# Tuning a nanobody against a bacterial rhodanese

The target, a rhodanese from a Chromatiales bacterium (possibly a single domain of it): MKLKLGSKELVARAEREIETLTPGEVNERIGKEDVLLIDVRDYRELKKEGKIAGSINVPRGLLEFWIDPDSPYYKDFFDQAEEIIFHCALGLRSALAAQTVRKMGFENVSHMGGGFSQWVEDIGQVESVEK

The starting binder, a nanobody: QVQLVESGGGLVQAGDSLRLACAASGITFDNADMGWFRQAPGKEREYIARIQAFTDTTYYADSVKGRYTISRDNAKNTAYLQMNSLKPEDTANYYCAAIGLADYDGGLFLEYYWGQGTQVTVSS

Here is the predicted structure of the unmutated complex.
């Protein structure tokens, strides 16, 4: 299979369009009540690796349907969000997620560079996830 | 079989520079984030630096920011750590790590691979 555009270039384009925050910058913002930290990992990643306290799991494949208020799958924790920060394991999927949501019309969106793996190194706060 | 081999350690004086290298085999190097960690005797392993595979974005621990530079050469499957303005407290065994996602049971999970380490000793 030949693709016109590979995943490396897709991520590079996304990062040129959206703001990338360090884990330290994310940590400073997630205490605020109108900021959502959205974890786009598969739930199995959370069970094995844990999560950032206060983050909400919205798997990447469900995001566009859960965030759209006109979708029957809409999740009301998006109602009062004024800032959304996406993260994943390494900071690749979250760049694409943020780009997508910005294209959908939500402008105050960013993602955490280096993902959960860099969060563990810089901040270290990790919450276990029950089965 | 993933193997990471560090080199370039040694005994130097405070203020000197050293360059560490980490040669990788048994992985698709271009897809792995590369990191450096260190461990002084009797202390826990300390994160130092990381360079992302896809973006080449670099991250540094506060203790080394401004003095150390991480880089990679994908053609040689090698990561580097340039250490400048070395201090006696930088004395440690330095480990290379490769960090990626492994496919287990239909899921993607963080996987760390470690080298054997190379000793850096900084005398005053």
């Amino acid at each position: 299979m030949k693709l016109k555009l590979g995943s490396k270039e897709l991520v590079a384009r996304a990062e040129r369009e959206i703001e990338t925050l360090t884990p330290g910058e994310v940590n400073e913002r997630i205490g605020k009540e109108d900021v959502l930290l959205i974890d786009v990992r598969d739930y199995r990643e959370l069970k094995k690796e844990g999560k950032i306290a206060g983050s909400i799991n919205v798997p990447r494949g469900l995001l566009e349907f859960w965030i759209d208020p006109d979708s029957p799958y809409y999740k009301d924790f998006f109602d009062q969000a004024e800032e959304i920060i996406f993260h994943c394991a390494l900071g690749l999927r979250s760049a694409l997620a943020a780009q997508t949501v910005r294209k959908m019309g939500f402008e105050n969106v960013s993602h955490m560079g280096g993902g959960f793996s860099q969060w563990v190194e810089d901040i270290g706060q990790v919450e276990s996830v029950e089965k | 079989q993933v193997q990471l081999v560090e080199s370039g350690g040694g005994l130097v004086q405070a203020g000197d520079s050293l360059r560490l290298a980490c040669a990788a085999s048994g992985i698709t190097f271009d897809n792995a984030d590369m990191g450096w960690f260190r461990q002084a005797p009797g202390k826990e392993r300390e994160y130092i630096a990381r360079i992302q595979a896809f973006t080449d974005t670099t991250y540094y621990a506060d203790s080394v920011k401004g003095r150390y530079t991480i880089s990679r050469d994908n053609a040689k499957n090698t990561a580097y750590l340039q250490m400048n303005s070395l201090k006696p407290e930088d004395t440690a065994n330095y480990y290379c790590a490769a960090i990626g996602l492994a496919d287990y049971d239909g899921g993607l999970f963080l996987e760390y691979y470690w080298g054997q380490g190379t000793q850096v000793t900084v005398s005053s």

The site spans several target helices and neighbouring loops. The binder's CDR2 reaches target K8, L90, L92 and the stretch from G113 to Q118. Its CDR3 lies against target R44, E45, K48, E49, L90 and S117, while framework residues F37 and Y47 rest on target E121. Numbering runs sequentially along each chain, not by an antibody scheme.

Nothing here has been assayed: every structure and every effect on binding is a model's prediction. Each trial builds on the current lead, the best design so far, beginning with the starting nanobody.

## Trial 1: R50->A/Q52->Y/L108->F/L110->G

The predicted call for R50->A/Q52->Y/L108->F/L110->G is reduced binding. In the lead, binder R50 hydrogen-bonds to target S117 and binder Q52 to the backbone of target L90. Binder L110 packs against target E49, L90 and S117, while binder L108 only grazes target E45.

The variant cannot be placed reliably. Alanine and glycine strip away side chains that make contacts, a plausible cost, but no single replacement can be blamed.

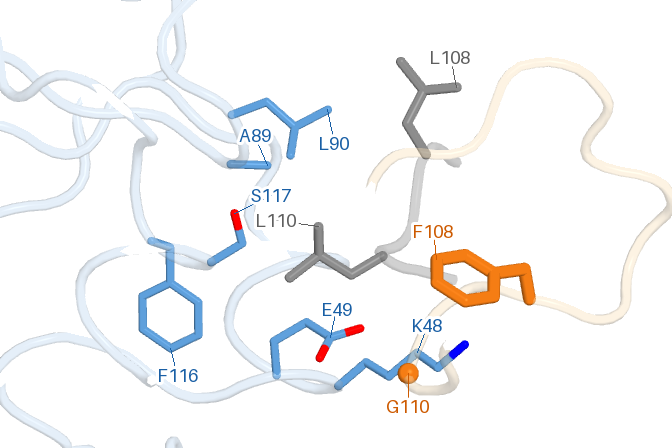
Binder L110->G and L108->F, overlaid on the earlier pose near target E49, L90 and S117, with old side chains gray, new ones orange and target residues blue. Here and below, any dashes link polar atoms that lie close in one sampled model; only those that persist from model to model count as bonds in the text.

## Trial 2: Y104->E

The short version for Y104->E: likely worse binding. This CDR3 tyrosine only brushes target K48. Glutamate might seem a natural partner for lysine, yet no dependable pose emerges, and so slight a contact does not explain the loss.

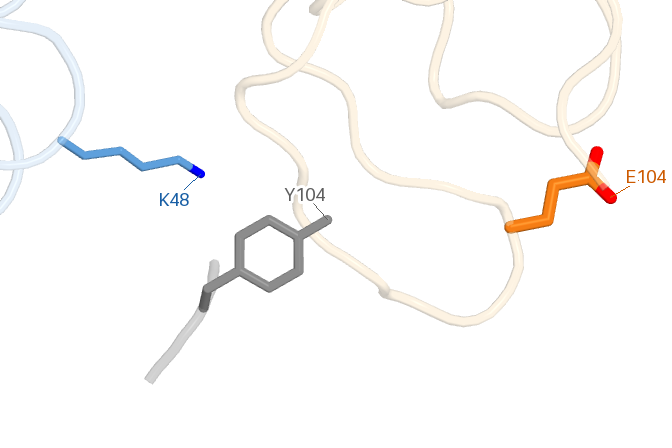
Binder Y104->E, overlaid on the earlier pose beside target K48.

## Trial 3: R50->I

With R50->I, predicted binding deteriorates versus the current lead, and the binder's placement becomes uncertain. Isoleucine's side chain cannot reproduce the arginine's hydrogen bond to target S117. This lone replacement suggests that the position needs a long, polar side chain.

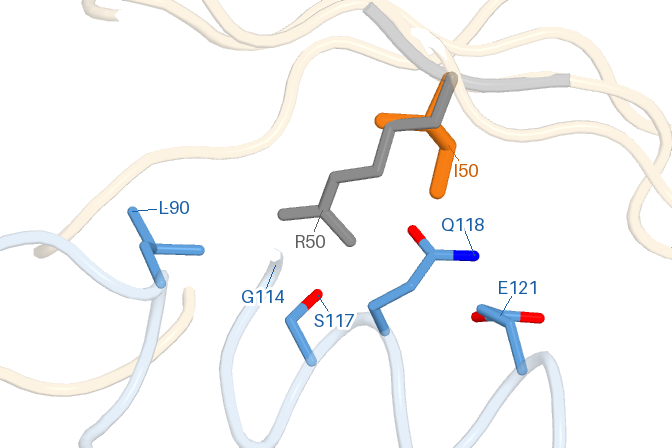
Binder R50->I near target S117, Q118 and E121.

## Trial 4: A102->G/D105->G/G107->F/Y112->R

The computed effect of A102->G/D105->G/G107->F/Y112->R on binding is negative. In the lead, binder D105 hydrogen-bonds through its backbone to target R44, which binder G107 skims. Binder Y112 lightly touches target S117 and E121, and binder A102 has no lasting contact.

No convincing complex forms in the model. The new glycines may loosen CDR3, or phenylalanine may crowd target R44, but these possibilities cannot be separated.

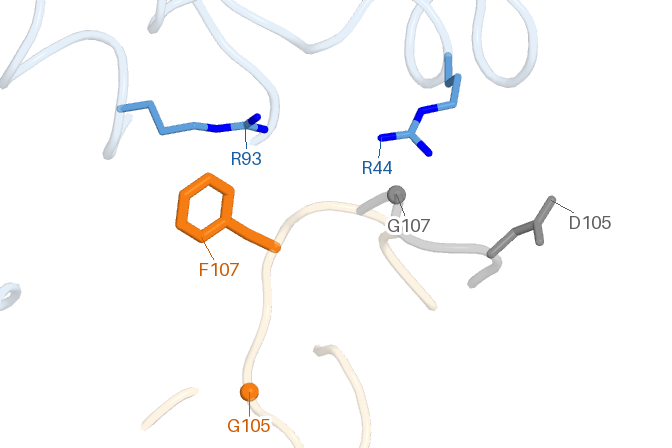
Binder G107->F and D105->G, overlaid on the earlier pose near target R44 and R93.

## Trial 5: F54->N

Following F54->N, the target is expected to be bound about as well as by the current lead. The CDR2 phenylalanine lies against target K8 and L92, and asparagine keeps both while adding target V11. Elsewhere, binder D30 gains a backbone hydrogen bond to target K8, binder T55 meets target E15, and binder L110 meets target A89.

An aromatic ring appears dispensable here, but the extra contacts bring no clear gain, so F54 stays.

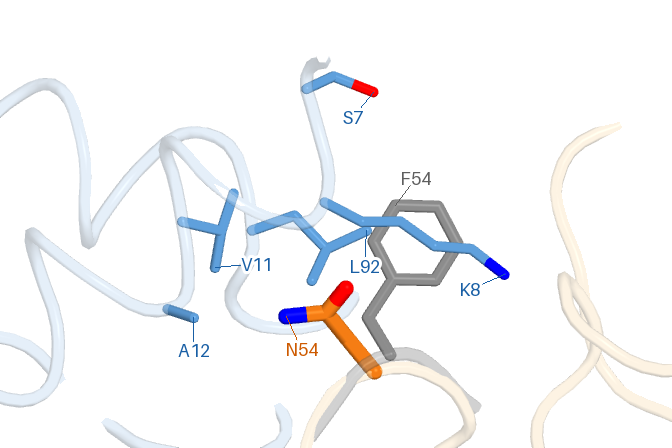
Binder F54->N near target K8, V11 and L92.

## Trial 6: T57->R

For T57->R, the predicted call is enhanced binding. The CDR2 threonine has no consistent contact with the target. Arginine forms a salt bridge with target E15, and both hydrogen-bonds to and packs against target T20. Its length and positive charge probably let it use polar partners beyond threonine's reach. This variant becomes the current lead.

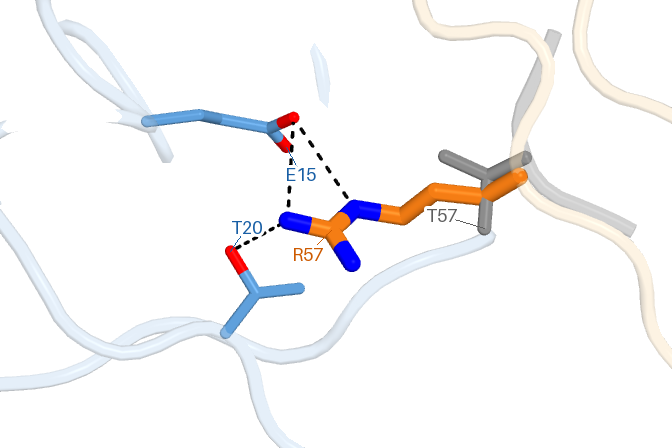
Binder T57->R with target E15 and T20.

## Trial 7: R50->H/A53->R/G107->L/L108->M

In short, R50->H/A53->R/G107->L/L108->M likely binds much worse. In the current lead, binder R50 packs against and hydrogen-bonds to target S117 and Q118, including the serine's backbone. Binder A53, G107 and L108 merely skirt target K8, R44 and E45, respectively.

The variant has no trustworthy pose. Histidine may be too short to stand in for arginine, consistent with trial 3, though the other replacements could contribute.

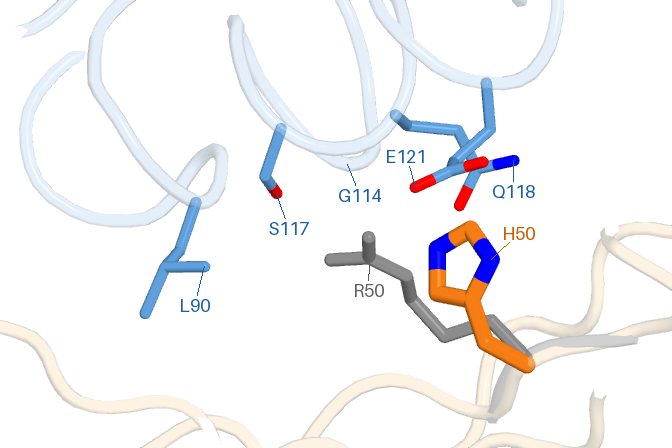
Binder R50->H, overlaid on the earlier pose near target S117, Q118 and E121.

## Trial 8: Q52->L/L101->E/G106->A/F109->Y

With Q52->L/L101->E/G106->A/F109->Y, modelled binding deteriorates sharply versus the current lead. Binder Q52 and L101 engage target L90, by a hydrogen bond and by packing. Binder G106 makes a backbone hydrogen bond to target R44, and binder F109 lies across target R44, E45 and K48.

The model cannot settle on an arrangement for the variant. Putting charged glutamate against a nonpolar leucine is one possible cause among several.

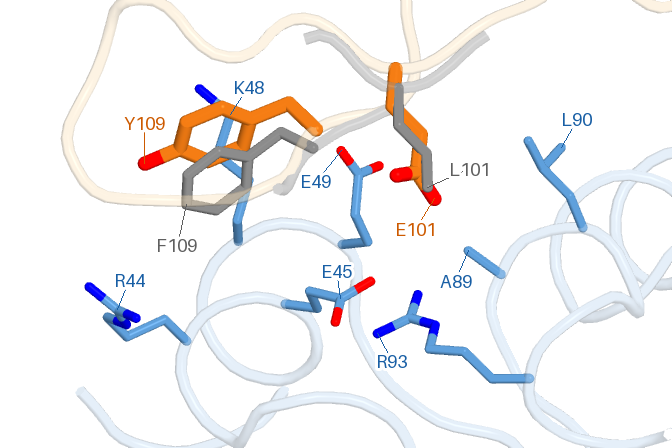
Binder F109->Y and L101->E near target R44, E45, K48 and L90.

## Trial 9: L110->K

The predicted effect of L110->K on binding is strongly negative. This CDR3 leucine nestles among target E49, A89, L90 and S117. Lysine could in principle pair with the glutamate, but no reliable pose is found. The likely lesson is that nonpolar packing matters more here than a possible salt bridge.

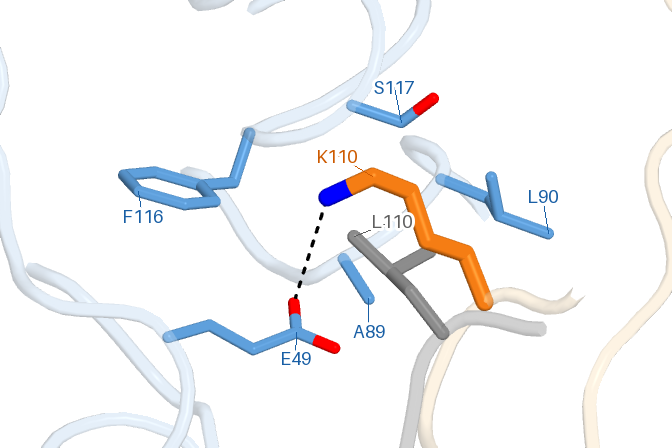
Binder L110->K near target E49, A89, L90 and S117.

## Trial 10: Q52->M/R57->T/G107->F/L108->G

Following Q52->M/R57->T/G107->F/L108->G, the target is predicted to be bound far less well than by the current lead. Restoring threonine removes the arginine that engages target E15 and T20, and methionine is poorly suited to glutamine's hydrogen bond with the backbone of target L90. Binder G107 and L108 have only glancing contacts with target R44 and E45.

The variant's position is unresolved. Since the starting design docks with T57, that reversal is unlikely to be the whole explanation.

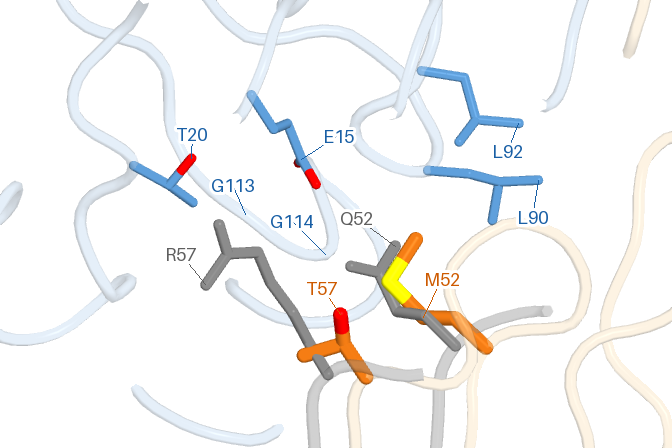
Binder Q52->M and R57->T near target E15, T20 and L90.

## Trial 11: Q52->H/G107->D/L108->N/F109->K

The predicted call for Q52->H/G107->D/L108->N/F109->K is greatly reduced binding. The replacements remove the glutamine bonded to target L90's backbone and the phenylalanine covering target R44, E45 and K48. They also add polar groups where the binder grazes target R44 and E45.

No credible pose results. Losing the ring's broad packing surface may matter, but this trial does not isolate it.

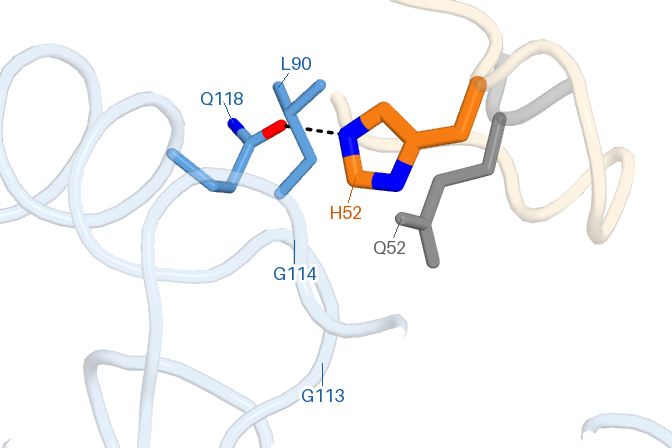
Binder Q52->H near target L90, G113 and G114.

## Trial 12: G107->A

The short version for G107->A: likely better binding. The CDR3 glycine scarcely reaches target R44, whereas alanine packs against it. A methyl group may fill a small gap and steady the loop. Phenylalanine, leucine and aspartate fared poorly here, which fits a tight space, although each came with other replacements. A107 joins R57 in the current lead.

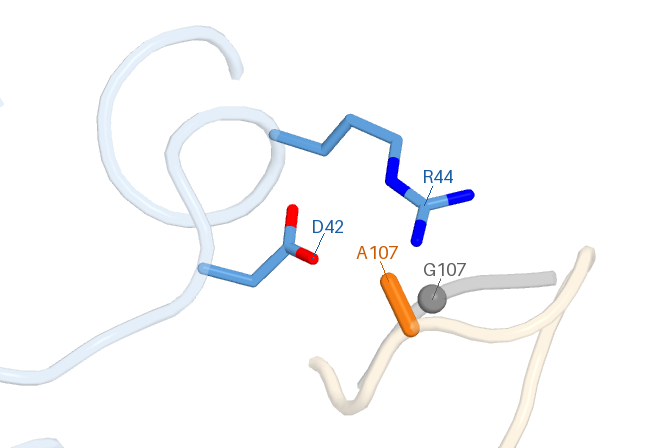
Binder G107->A near target D42 and R44.

## Trial 13: Y104->E

With Y104->E, predicted binding deteriorates versus the current lead, as it did in trial 2. The tyrosine now has no persistent target contact, and glutamate only brushes target R44 and K48, without forming a salt bridge. The contacts do not account for the decline; tyrosine may help shape CDR3.

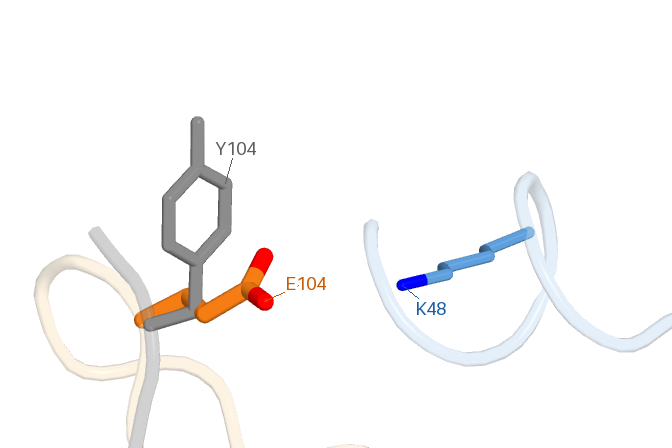
Binder Y104->E beside target K48.

## Trial 14: N31->F/Q52->T/A53->L/G100->V

The computed effect of N31->F/Q52->T/A53->L/G100->V on binding is strongly positive. Binder L53 packs against target L90 and L92, where alanine made no regular contact. Binder T52 gives up glutamine's hydrogen bond to target L90 and just touches target G114.

In CDR1, binder F31 grazes target S7, whereas asparagine grazed target K8. In CDR3, binder V100 loses glycine's faint contact with target L90. Binder Y59 also loses its hydrogen bond and packing with target G114.

Leucine meeting nonpolar leucines is an attractive explanation, but the credit belongs to the set. All four replacements enter the current lead.

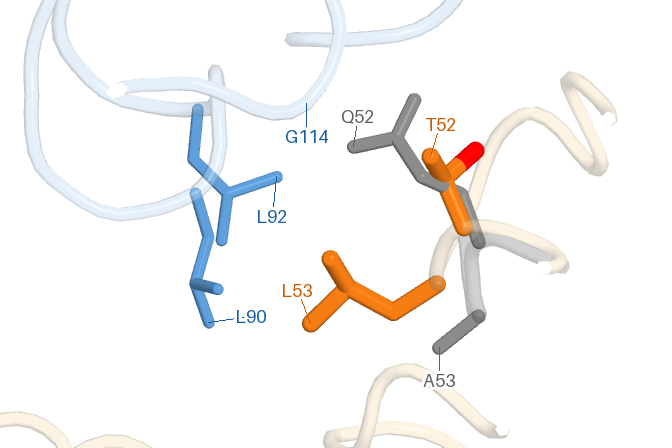
Binder Q52->T and A53->L near target L90, L92 and G114.

## Trial 15: Y59->F/I99->L/G106->I/L110->D

Following Y59->F/I99->L/G106->I/L110->D, the target is expected to be bound far more weakly than by the current lead. Binder Y59 rests on target T22 and Q118 and hydrogen-bonds to target G113's backbone. Binder G106 and L110 make backbone hydrogen bonds to target R44 and E49, respectively, and binder I99 skims target L90.

The variant cannot be docked with confidence. Phenylalanine lacks tyrosine's hydroxyl, isoleucine may strain a glycine position, and aspartate puts a negative charge near target E49 in place of leucine's packing. Any of these could contribute.

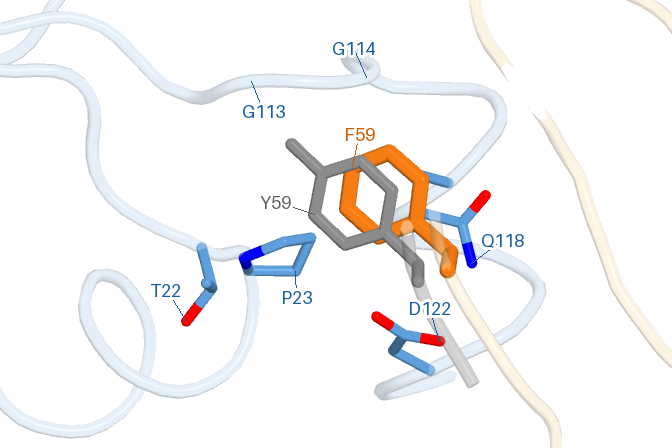
Binder Y59->F near target T22, G113 and Q118.

## The resulting design

The best design overall comes from trial 14: QVQLVESGGGLVQAGDSLRLACAASGITFDFADMGWFRQAPGKEREYIARITLFTDRTYYADSVKGRYTISRDNAKNTAYLQMNSLKPEDTANYYCAAIVLADYDGALFLEYYWGQGTQVTVSS

It carries N31->F/Q52->T/A53->L/T57->R/G100->V/G107->A and is predicted to bind far better than the start, with a confidently modelled interface.

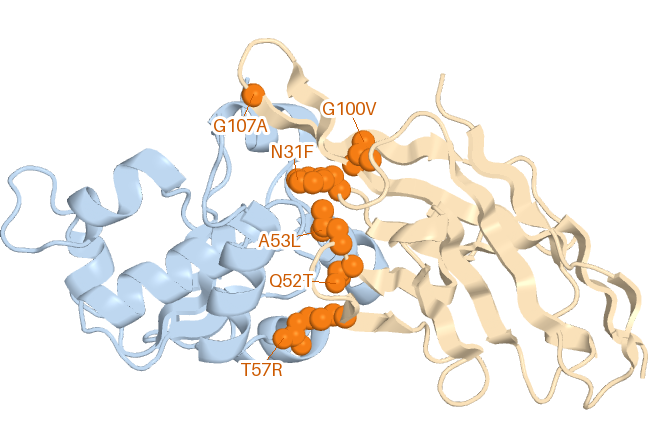
The whole final complex, with the target pale blue, the binder pale orange and side chains that differ from the start as orange spheres.

## What this target wants

The predictions favor long, positively charged side chains at two CDR2 positions. Binder R57 engages target E15 and T20, while binder R50 hydrogen-bonds to target S117 and Q118 and, in the final design, forms a salt bridge with target E121. Binder F37, Y47, Y59 and Y112 add aromatic packing or hydrogen bonds around target Q118 and E121, though none was varied alone.

Around target L90 and L92, the models favor nonpolar packing from binder L53, L101 and L110, with the most direct evidence for L110. Binder position 54 accepts phenylalanine or asparagine, and glutamine's hydrogen bond at position 52 can be given up in the right combination. Target R44 is held by the backbones of binder D105 and G106, the ring of F109 and a small alanine at 107.

The predictions argue against short or nonpolar substitutes for binder R50, charge at 110, glutamate at 104 and, less certainly, bulk at 107. An opposite charge nearby is not enough: the favored charged replacement reaches a partner without sacrificing existing packing.